Client: What is the target, and which part of it does this antibody face?

Consultant: It is a JAB domain-containing protein from Actinomycetota, and the sequence may be only one domain of it. JAB domains are best known as a metalloprotease fold. The site is a helix carrying Pro58, Glu59, Trp61, Phe62, Glu64 and Asp65, together with nearby loops that include Asp56, Tyr68 and the stretch from Gly92 to Lys97. So it offers greasy and aromatic surface (Trp61, Phe62, Leu93, Trp94) ringed by acids, with one lysine, Lys97, at the edge.

Client: Here are the sequences. Residues are numbered sequentially along each chain, not by an antibody scheme.

Target: MVVIPAEVRAQLVAHSEREAPNEACGLVLFREDRAQRYEPGRNAASSPYRFELEFDDPEIWFAEDDGYELAVFHSHVSAPARPSRTDVENIGLWEGKPYLVYSIHRDDLAAFRIEDGRIEELPVTR

Starting antibody, VH and VL: VH: QVQLQESGPGLVAPSQSLSITCTVSGFSLTNFHVNWVRQPPGKGLEWLGMILIAGTTYYNSALKSRLSISKDNSKSQVFLKMNSLHTDDTARYYCARANPFIIRYWGQGTTVTVSS VL: DIVLTQSPASLSASVGETVTITCRASGNLSNKLAWYQQKQGKSPQLLVYYASYLLDGVPSRFSGSGSGTQYSLKINSLQPDDFGSYYCQHYTSTSSTFGGGTKLEIK

In silico complex, binder last:
Amino acid sequence: MVVIPAEVRAQLVAHSEREAPNEACGLVLFREDRAQRYEPGRNAASSPYRFELEFDDPEIWFAEDDGYELAVFHSHVSAPARPSRTDVENIGLWEGKPYLVYSIHRDDLAAFRIEDGRIEELPVTR
Amino acid sequence: QVQLQESGPGLVAPSQSLSITCTVSGFSLTNFHVNWVRQPPGKGLEWLGMILIAGTTYYNSALKSRLSISKDNSKSQVFLKMNSLHTDDTARYYCARANPFIIRYWGQGTTVTVSS
Amino acid sequence: DIVLTQSPASLSASVGETVTITCRASGNLSNKLAWYQQKQGKSPQLLVYYASYLLDGVPSRFSGSGSGTQYSLKINSLQPDDFGSYYCQHYTSTSSTFGGGTKLEIK
């Protein structure tokens, strides 16, 4: 279960709409299953079908030393709020971490944990 | 405080196997990847491989056939095994924690000498 | 497979001098390059990540620069504590590689 406060959700949505038709991506910083901050990233892939996450300030990658858990976020324009086969196949460093997807057309935000090619949905509350 | 500590055999004969244990504290192996790096005396650093949070492993392609990395999250331990040792495998062996792939914290290393 | 070539392999310098160490890559690193310092008998220590970002606590006389296939570490006004070996490293989600190292010695 993860808690996504309305102000964090609004930031995810705004970033997703700005980047469309490309996938937006970024990091959500959690403490104790509650989102504290959204850090918008740059999609270095510049693609509507996949993302490659980069930041202007890569110090964000050390946030876990300050007690945060990092969760990856990316958007879909029309696809469901669910990791695609490509996302699962390219899971890489996000395996076992919370994984968030927002679908613009469905206005739907969902959270997952992906391990060994298996997707577990995590309940999202406000 | 993040700490990693390697423990190995010290002296091993050629053709035998090497086993090194990395014991970690101050963080969970469920949250961070761990790398193995070695350094022969007077020489540079050589990346050996890594184990990801979920247990997926990647190896230096030149050494892959002889290497195995595993872990036990409940014991906070990462294991390196290297088979078919040569005298050229004499080195200081390090385990190191990355964020997520930038190596940040290093153990002090353990010296392994391969000699008859 | 990416190959990193550091130069020079060794360097003699005096306290107070400015030195530059280079790391050349066989392919584009997309700035996923780190610099490490290793003092005699000690473990390596991270100095620079993402080509140009200084780790908190590292003295500002260290700086990293470069892009693509060419990267540099610059040390202004060398201090006695700066002598040792320096390594560049390319890191990815599936692999890592180190340069051959540069030994910085007191003249």

How does the starting antibody sit on that site?

Consultant: VH does most of the work. Its third loop, CDR-H3, lies over the helix: Arg97 forms a salt bridge with target Asp65, Asn99 hydrogen-bonds to Asp65 and touches Phe62, and Pro100 covers Trp61. CDR-H1 and CDR-H2 face Glu64, Leu93, Glu95 and Lys97. VL adds tyrosines around Pro58. Bear in mind that the structures and the outcomes alike are computed by a prediction model, and no experiment has confirmed any of them.

Client: Round one is F32Y in CDR-H1 of VH. Phe32 rests against target Glu64. What does the mutation do to the binder's affinity?

Consultant: It is predicted to lower it, by a wide margin, so the starting antibody remains the baseline. The model cannot place Tyr32 with any confidence, so there is no reliable new contact to describe. The two side chains differ only by a hydroxyl, so the likely inference is that this added polar group is poorly accommodated.

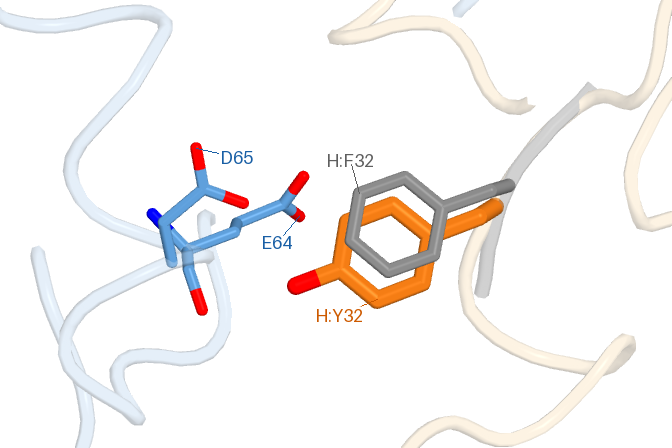
VH F32Y in close-up, with the old side chain in gray, the new one in orange and target residues Glu64 and Asp65 in blue. The close-ups each come from a single predicted structure, whose polar contacts are dashed; the discussion ignores those that don't recur across predictions.

Client: Next is F101P, in CDR-H3 of VH. Phe101 packs against target Leu93. Does the variant outperform the baseline at binding?

Consultant: No, the two are predicted to perform alike, and the baseline stays. Pro101 still covers Leu93, and Ile53 of VH picks up a contact with target Gly96. Proline is smaller than phenylalanine but also nonpolar, which may be enough for this greasy neighbor.

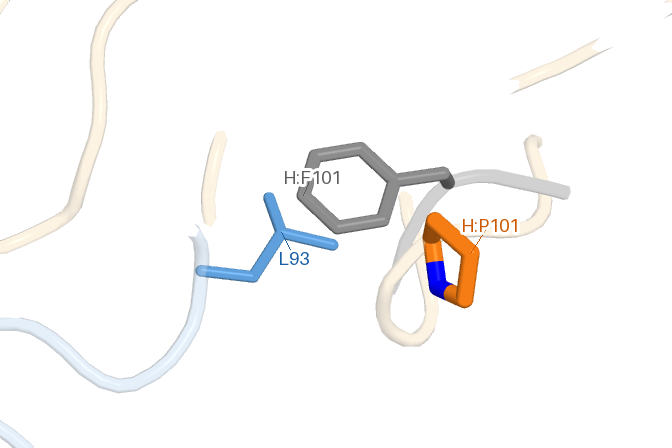
VH F101P beside target residue Leu93.

Client: Then Y105R, at the far end of CDR-H3. Tyr105 lies against target Asp65, and the mutation puts a positive charge near that acid. What is the impact on binding strength?

Consultant: Predicted binding strength decreases, and the baseline is unchanged. Despite its opposite charge, Arg105 makes only marginal contact with Asp65. The inference is that the tyrosine's packing is worth more here than a charge that never settles into a pairing.

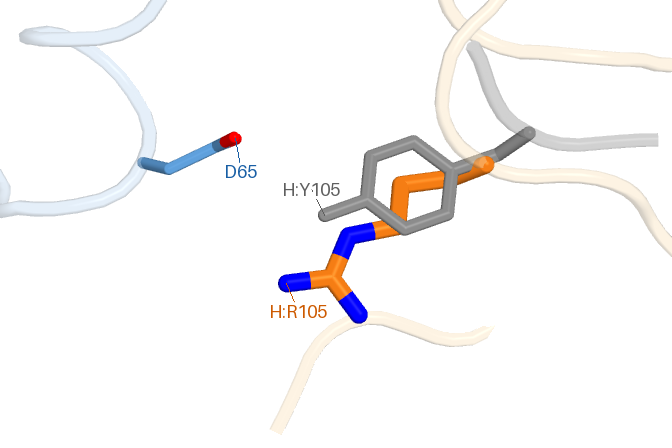
VH Y105R beside target residue Asp65.

Client: The next round carries two mutations in VH: L52G in CDR-H2 and P100H in CDR-H3. Leu52 only grazes target Gly92, while Pro100 covers Trp61. Stronger or weaker?

Consultant: Stronger, by prediction, and the double mutant becomes the baseline. Gly52 has no steady contact with the target. His100 keeps Trp61 and adds Trp94. An aromatic ring suits a pair of tryptophans, so His100 may well contribute, but the mutations arrive together and the gain cannot be assigned to either one.

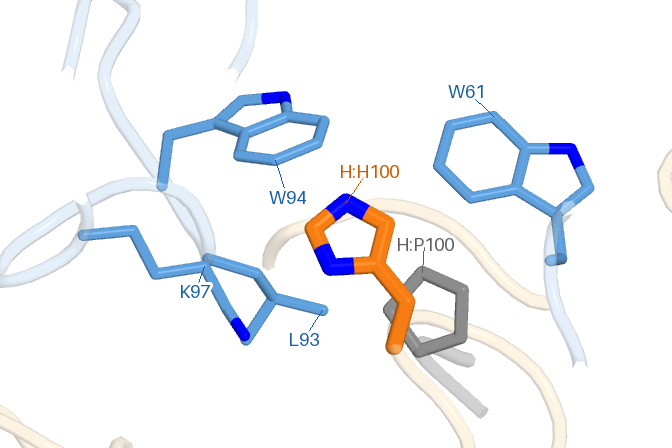
VH P100H among target residues Trp61, Leu93, Trp94 and Lys97.

Client: On that new baseline, another pair in CDR-H3: R97Y and H100Y. Arg97 holds its salt bridge with target Asp65, and His100 touches Trp61 and Trp94. What happens to affinity?

Consultant: The pair is predicted to lower it, so the baseline keeps Arg97 and His100. Tyr97 still hydrogen-bonds to Asp65, but without a charge. Tyr100 gains a good deal: it packs on Trp61, Glu64, Leu70, Trp94 and Lys97, and hydrogen-bonds to Glu64 and Lys97. Losing the charge pairing at Asp65 is a plausible cause, though with both positions changed at once it remains a guess.

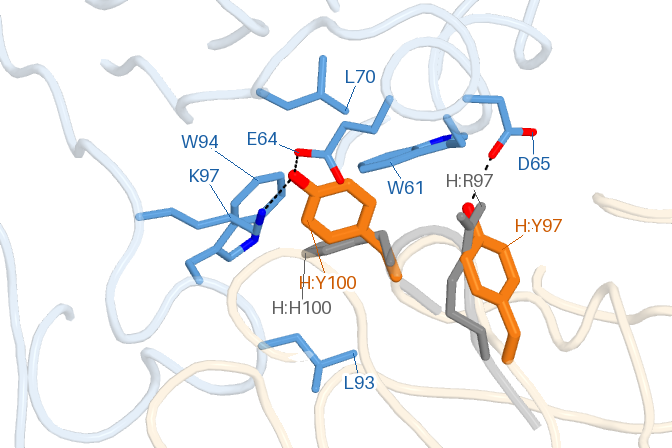
VH R97Y and H100Y among target residues Trp61, Glu64, Asp65, Leu70, Leu93, Trp94 and Lys97.

Client: Now H33Y in CDR-H1. The His33 side chain hydrogen-bonds to the backbone of target Leu93 and also packs against that residue. Does the tyrosine variant outperform the baseline?

Consultant: No, it is predicted to underperform, and His33 stays. Tyr33 keeps both interactions with Leu93 and even adds packing on Lys97. The contacts therefore don't explain the drop. Tyrosine is the bulkier residue, which may matter, but nothing in the model shows how.

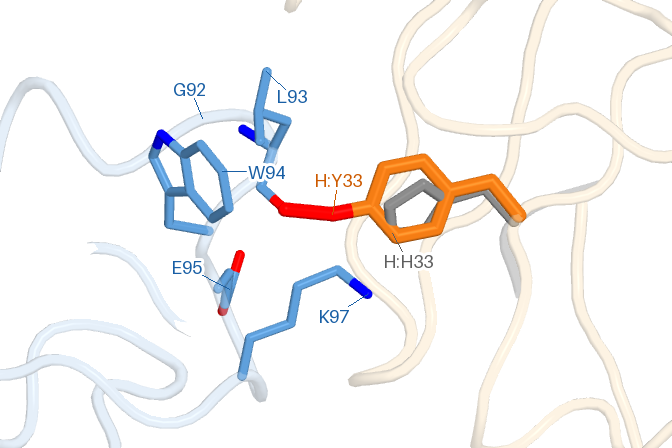
VH H33Y among target residues Gly92, Leu93, Trp94, Glu95 and Lys97.

Client: N99F goes to the middle of CDR-H3. Asn99 touches target Phe62 and hydrogen-bonds to Asp65. What is the impact on binding strength?

Consultant: Predicted binding strength decreases sharply, and the baseline holds. Phe99 packs on Phe62 and Glu64, but the hydrogen bond to Asp65 is gone. Phenylalanine's side chain cannot form one, so the likely cost is a polar partner lost beside an acid.

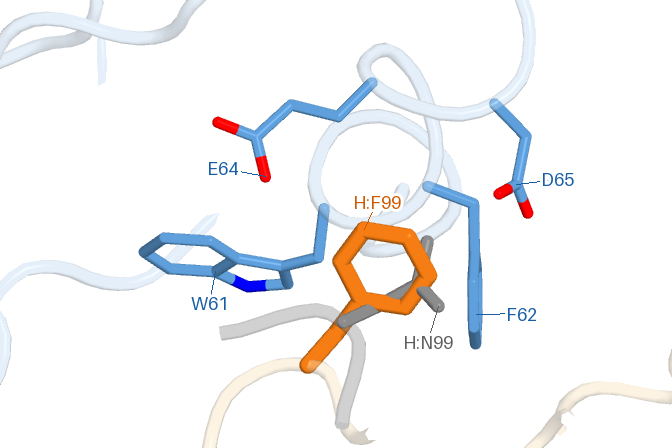
VH N99F among target residues Trp61, Phe62, Glu64 and Asp65.

Client: Back to position 101 with F101M. In the current baseline, Phe101 packs on both Trp61 and Leu93 of the target. Stronger or weaker?

Consultant: Stronger, as modelled, and F101M joins the baseline. Oddly, Met101 contacts less: it loses Trp61 and only skims Leu93. The contacts don't account for the gain. All that can be said is that methionine is nonpolar, like the phenylalanine it replaces, and more flexible.

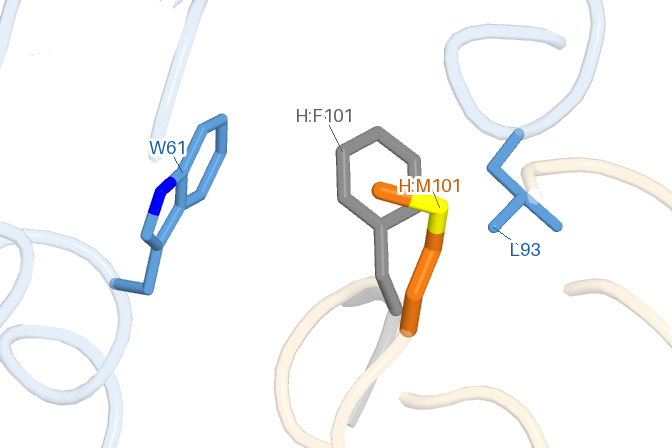
VH F101M beside target residues Trp61 and Leu93.

Client: With Met101 in place, N99T. Asn99 still packs on target Phe62 and hydrogen-bonds to Asp65, and threonine is also a small polar residue. What does it do to affinity?

Consultant: It is predicted to lower it, so asparagine stays. Thr99 keeps Phe62 and the hydrogen bond to Asp65, and packs on Asp65 as well. The losses appear next door: His33 no longer bonds to the backbone of Leu93, and His100 lets go of Trp94. Those may be the price, which would mean that hydrogen bonding to Asp65 is not sufficient by itself.

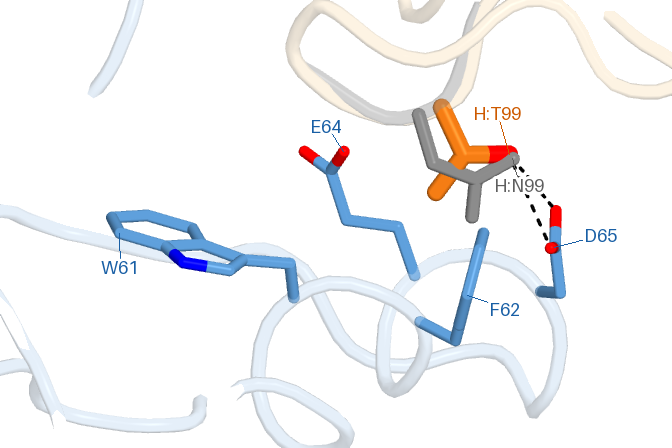
VH N99T among target residues Trp61, Phe62, Glu64 and Asp65.

Client: The baseline has changed since N99F was first tried, so here it is again alongside Met101. Asn99 has the same two partners, Phe62 and Asp65. Does the variant outperform the baseline this time?

Consultant: No, it is predicted to underperform by a wide margin, and the baseline stands. Phe99 packs on Phe62 and Asp65 but again has no hydrogen bond to the acid, and VL Leu55 loses its contact with Phe62. The same inference fits both backgrounds: a greasy ring does not replace a polar side chain here.

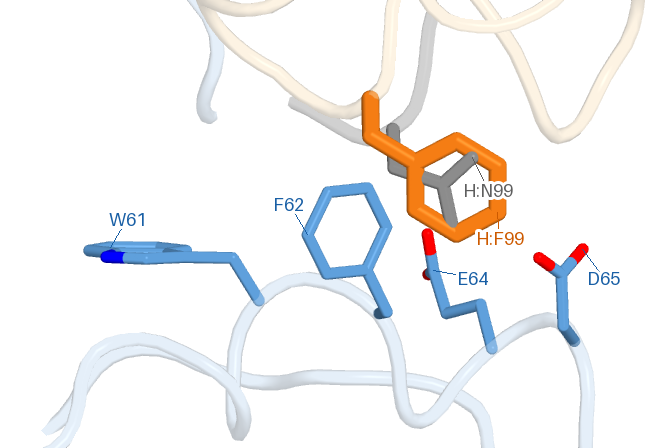
VH N99F, in the background carrying Met101, among target residues Trp61, Phe62, Glu64 and Asp65.

Client: N31Q, in CDR-H1. Asn31 makes only slight contact with target Glu64 and Lys97. What is the impact on binding strength?

Consultant: Predicted binding strength increases, and Gln31 enters the baseline. Its side chain hydrogen-bonds to the backbone of Tyr68, while its own backbone bonds to Lys97. His100 also gains Leu93, although His33 gives up its hydrogen bond to the Leu93 backbone. Glutamine has the same amide group as asparagine on a longer side chain, so extra reach is the probable reason.

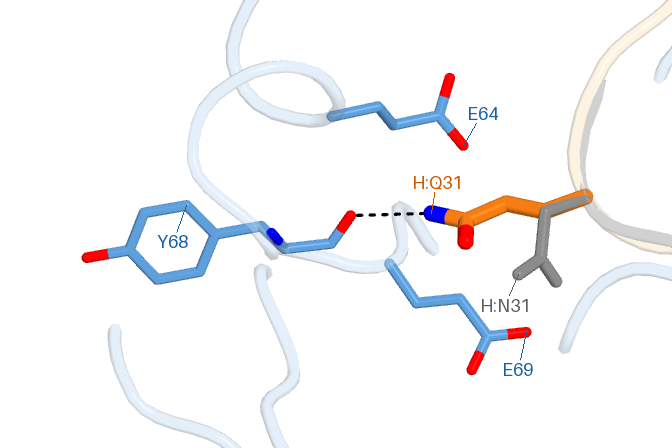
VH N31Q among target residues Glu64, Tyr68 and Glu69.

Client: Over to VL, with Y50G in CDR-L2. Tyr50 packs on target Pro58, and glycine removes the whole side chain. Stronger or weaker?

Consultant: Neither; the model rates them about equal, and the baseline keeps Tyr50. Gly50 hardly reaches Pro58. Elsewhere, VH Asn99 gains a hydrogen bond to the Trp61 backbone and VL Tyr53 packs on Asp57, while Gln31 loses its bonds to Tyr68 and Lys97. Gains and losses may simply cancel.

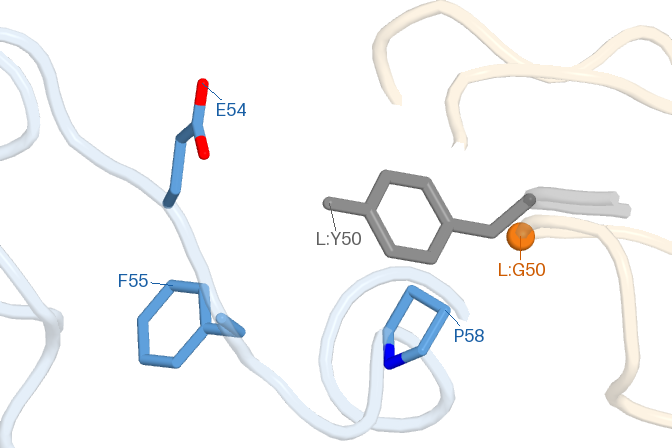
VL Y50G among target residues Glu54, Phe55 and Pro58.

Client: I53V, in CDR-H2 of VH. Ile53 packs on target Gly96 and Lys97, and valine is only slightly smaller. What does it do to affinity?

Consultant: It is predicted to raise it, and Val53 becomes part of the baseline. Val53 keeps both contacts. The additions are at other positions: Gln31 hydrogen-bonds to Glu64, and the Asn99 side chain bonds to the backbone of Trp61. A slightly smaller side chain may let its neighbors settle better, but that is inference.

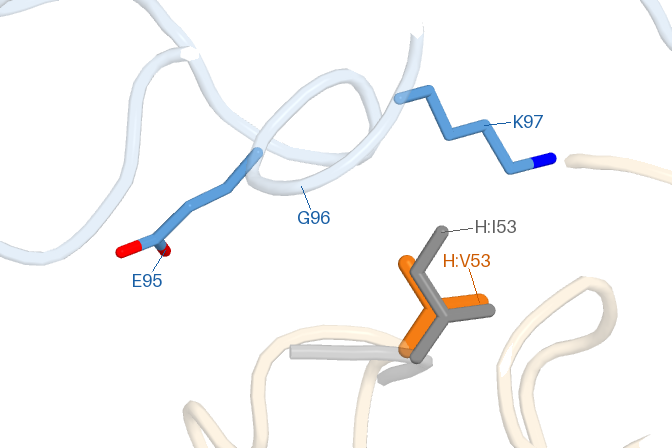
VH I53V among target residues Glu95, Gly96 and Lys97.

Client: Position 105 again, now Y105M. Tyr105 packs on target Asp65, and methionine is greasy and uncharged. Does it outperform the baseline?

Consultant: No, it is predicted to underperform, and the tyrosine stays. Met105 finds no lasting contact with the target, Gln31 loses its bond to Glu64, and VL Ser93 loses Leu93. Neither arginine nor methionine holds on to Asp65 as tyrosine does, which suggests that the aromatic ring matters here.

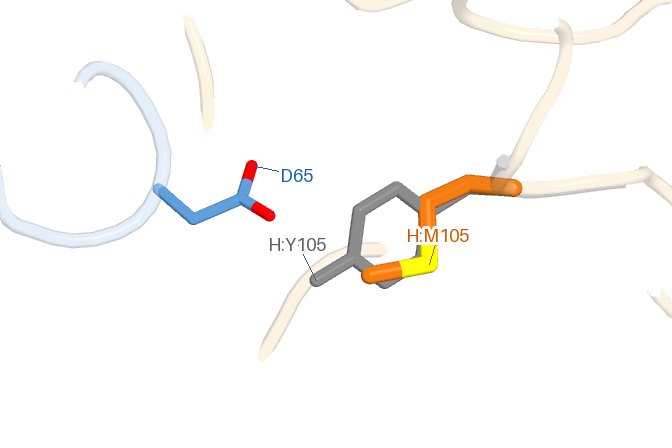
VH Y105M beside target residue Asp65.

Client: And A54P, in CDR-H2. Ala54 packs on target Glu95 and Glu115. What is the impact on binding strength?

Consultant: Predicted binding strength drops steeply, so Ala54 stays in the baseline. Pro54 keeps both of its own contacts. The damage is around it: Gln31 loses Glu64, Val53 loses Lys97 and His100 loses Leu93. Proline is rigid, so it may disturb the loop and its neighbors, though the model doesn't prove that.

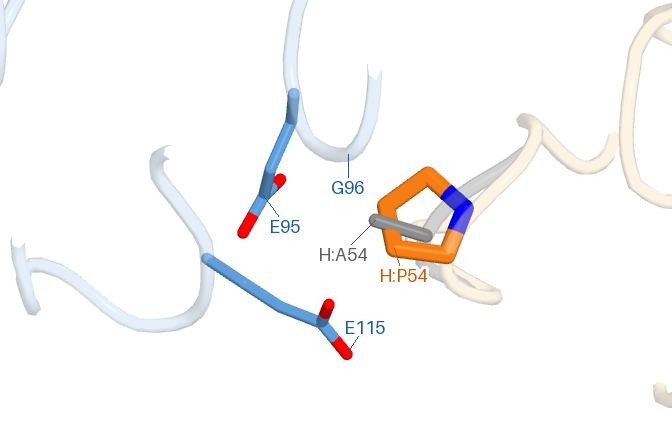
VH A54P among target residues Glu95, Gly96 and Glu115.

Client: Which design is best overall, then?

Consultant: The one carrying N31Q, L52G, I53V, P100H and F101M, all in VH, with VL unchanged. It is predicted to bind far more strongly than the starting antibody, and the model is confident in its interface. Whether it binds in reality is unknown.

Final antibody, VH and VL: VH: QVQLQESGPGLVAPSQSLSITCTVSGFSLTQFHVNWVRQPPGKGLEWLGMIGVAGTTYYNSALKSRLSISKDNSKSQVFLKMNSLHTDDTARYYCARANHMIIRYWGQGTTVTVSS VL: DIVLTQSPASLSASVGETVTITCRASGNLSNKLAWYQQKQGKSPQLLVYYASYLLDGVPSRFSGSGSGTQYSLKINSLQPDDFGSYYCQHYTSTSSTFGGGTKLEIK

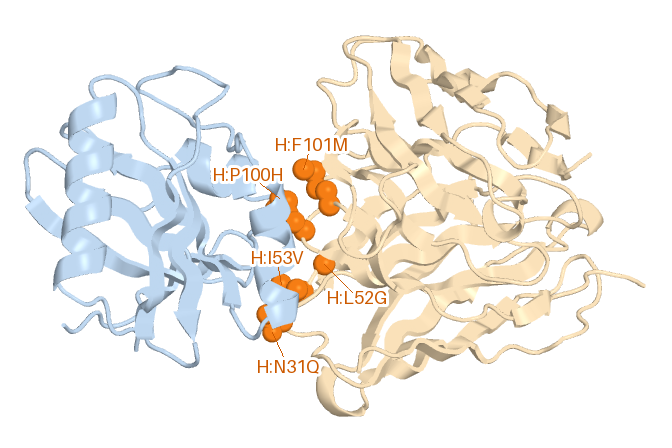
The whole final complex, with the target in pale blue, the binder in pale orange and the side chains that differ from the start shown as orange spheres.

Client: What does this target want from a binder?

Consultant: The predictions favor a VH-led interface that pairs polar or charged groups with the acids and keeps nonpolar or aromatic ones for the greasy surface. At Asp65, they favor asparagine at VH 99: threonine does worse and phenylalanine far worse, twice. They also favor tyrosine at 105 over arginine or methionine. Arg97 supplies a salt bridge worth keeping, but its replacement is tested only together with H100Y, so its own value is unproven.

Over Trp61 and Trp94, histidine at 100 looks suitable, with the same caution, since it is only ever changed alongside another position. Position 101, near Leu93, is tolerant: proline matches phenylalanine, and methionine is favored over it.

In CDR-H1, the predictions favor a long polar glutamine at 31, a plain phenylalanine at 32 and histidine at 33; tyrosine is unfavorable at both 32 and 33. In CDR-H2, they favor a small greasy valine at 53 and alanine at 54, where proline is best avoided.

On VL, Tyr49 and Tyr53 gather around Pro58 but are untested, while Tyr50 looks dispensable. VL Asp56 sits close to target Glu59, and like charges repel, so it is a reasonable position to examine, though no prediction here covers a change to it.

The broader lesson is that counting contacts is not enough: H33Y adds one and is predicted to be worse, while F101M gives some up and is predicted to be better.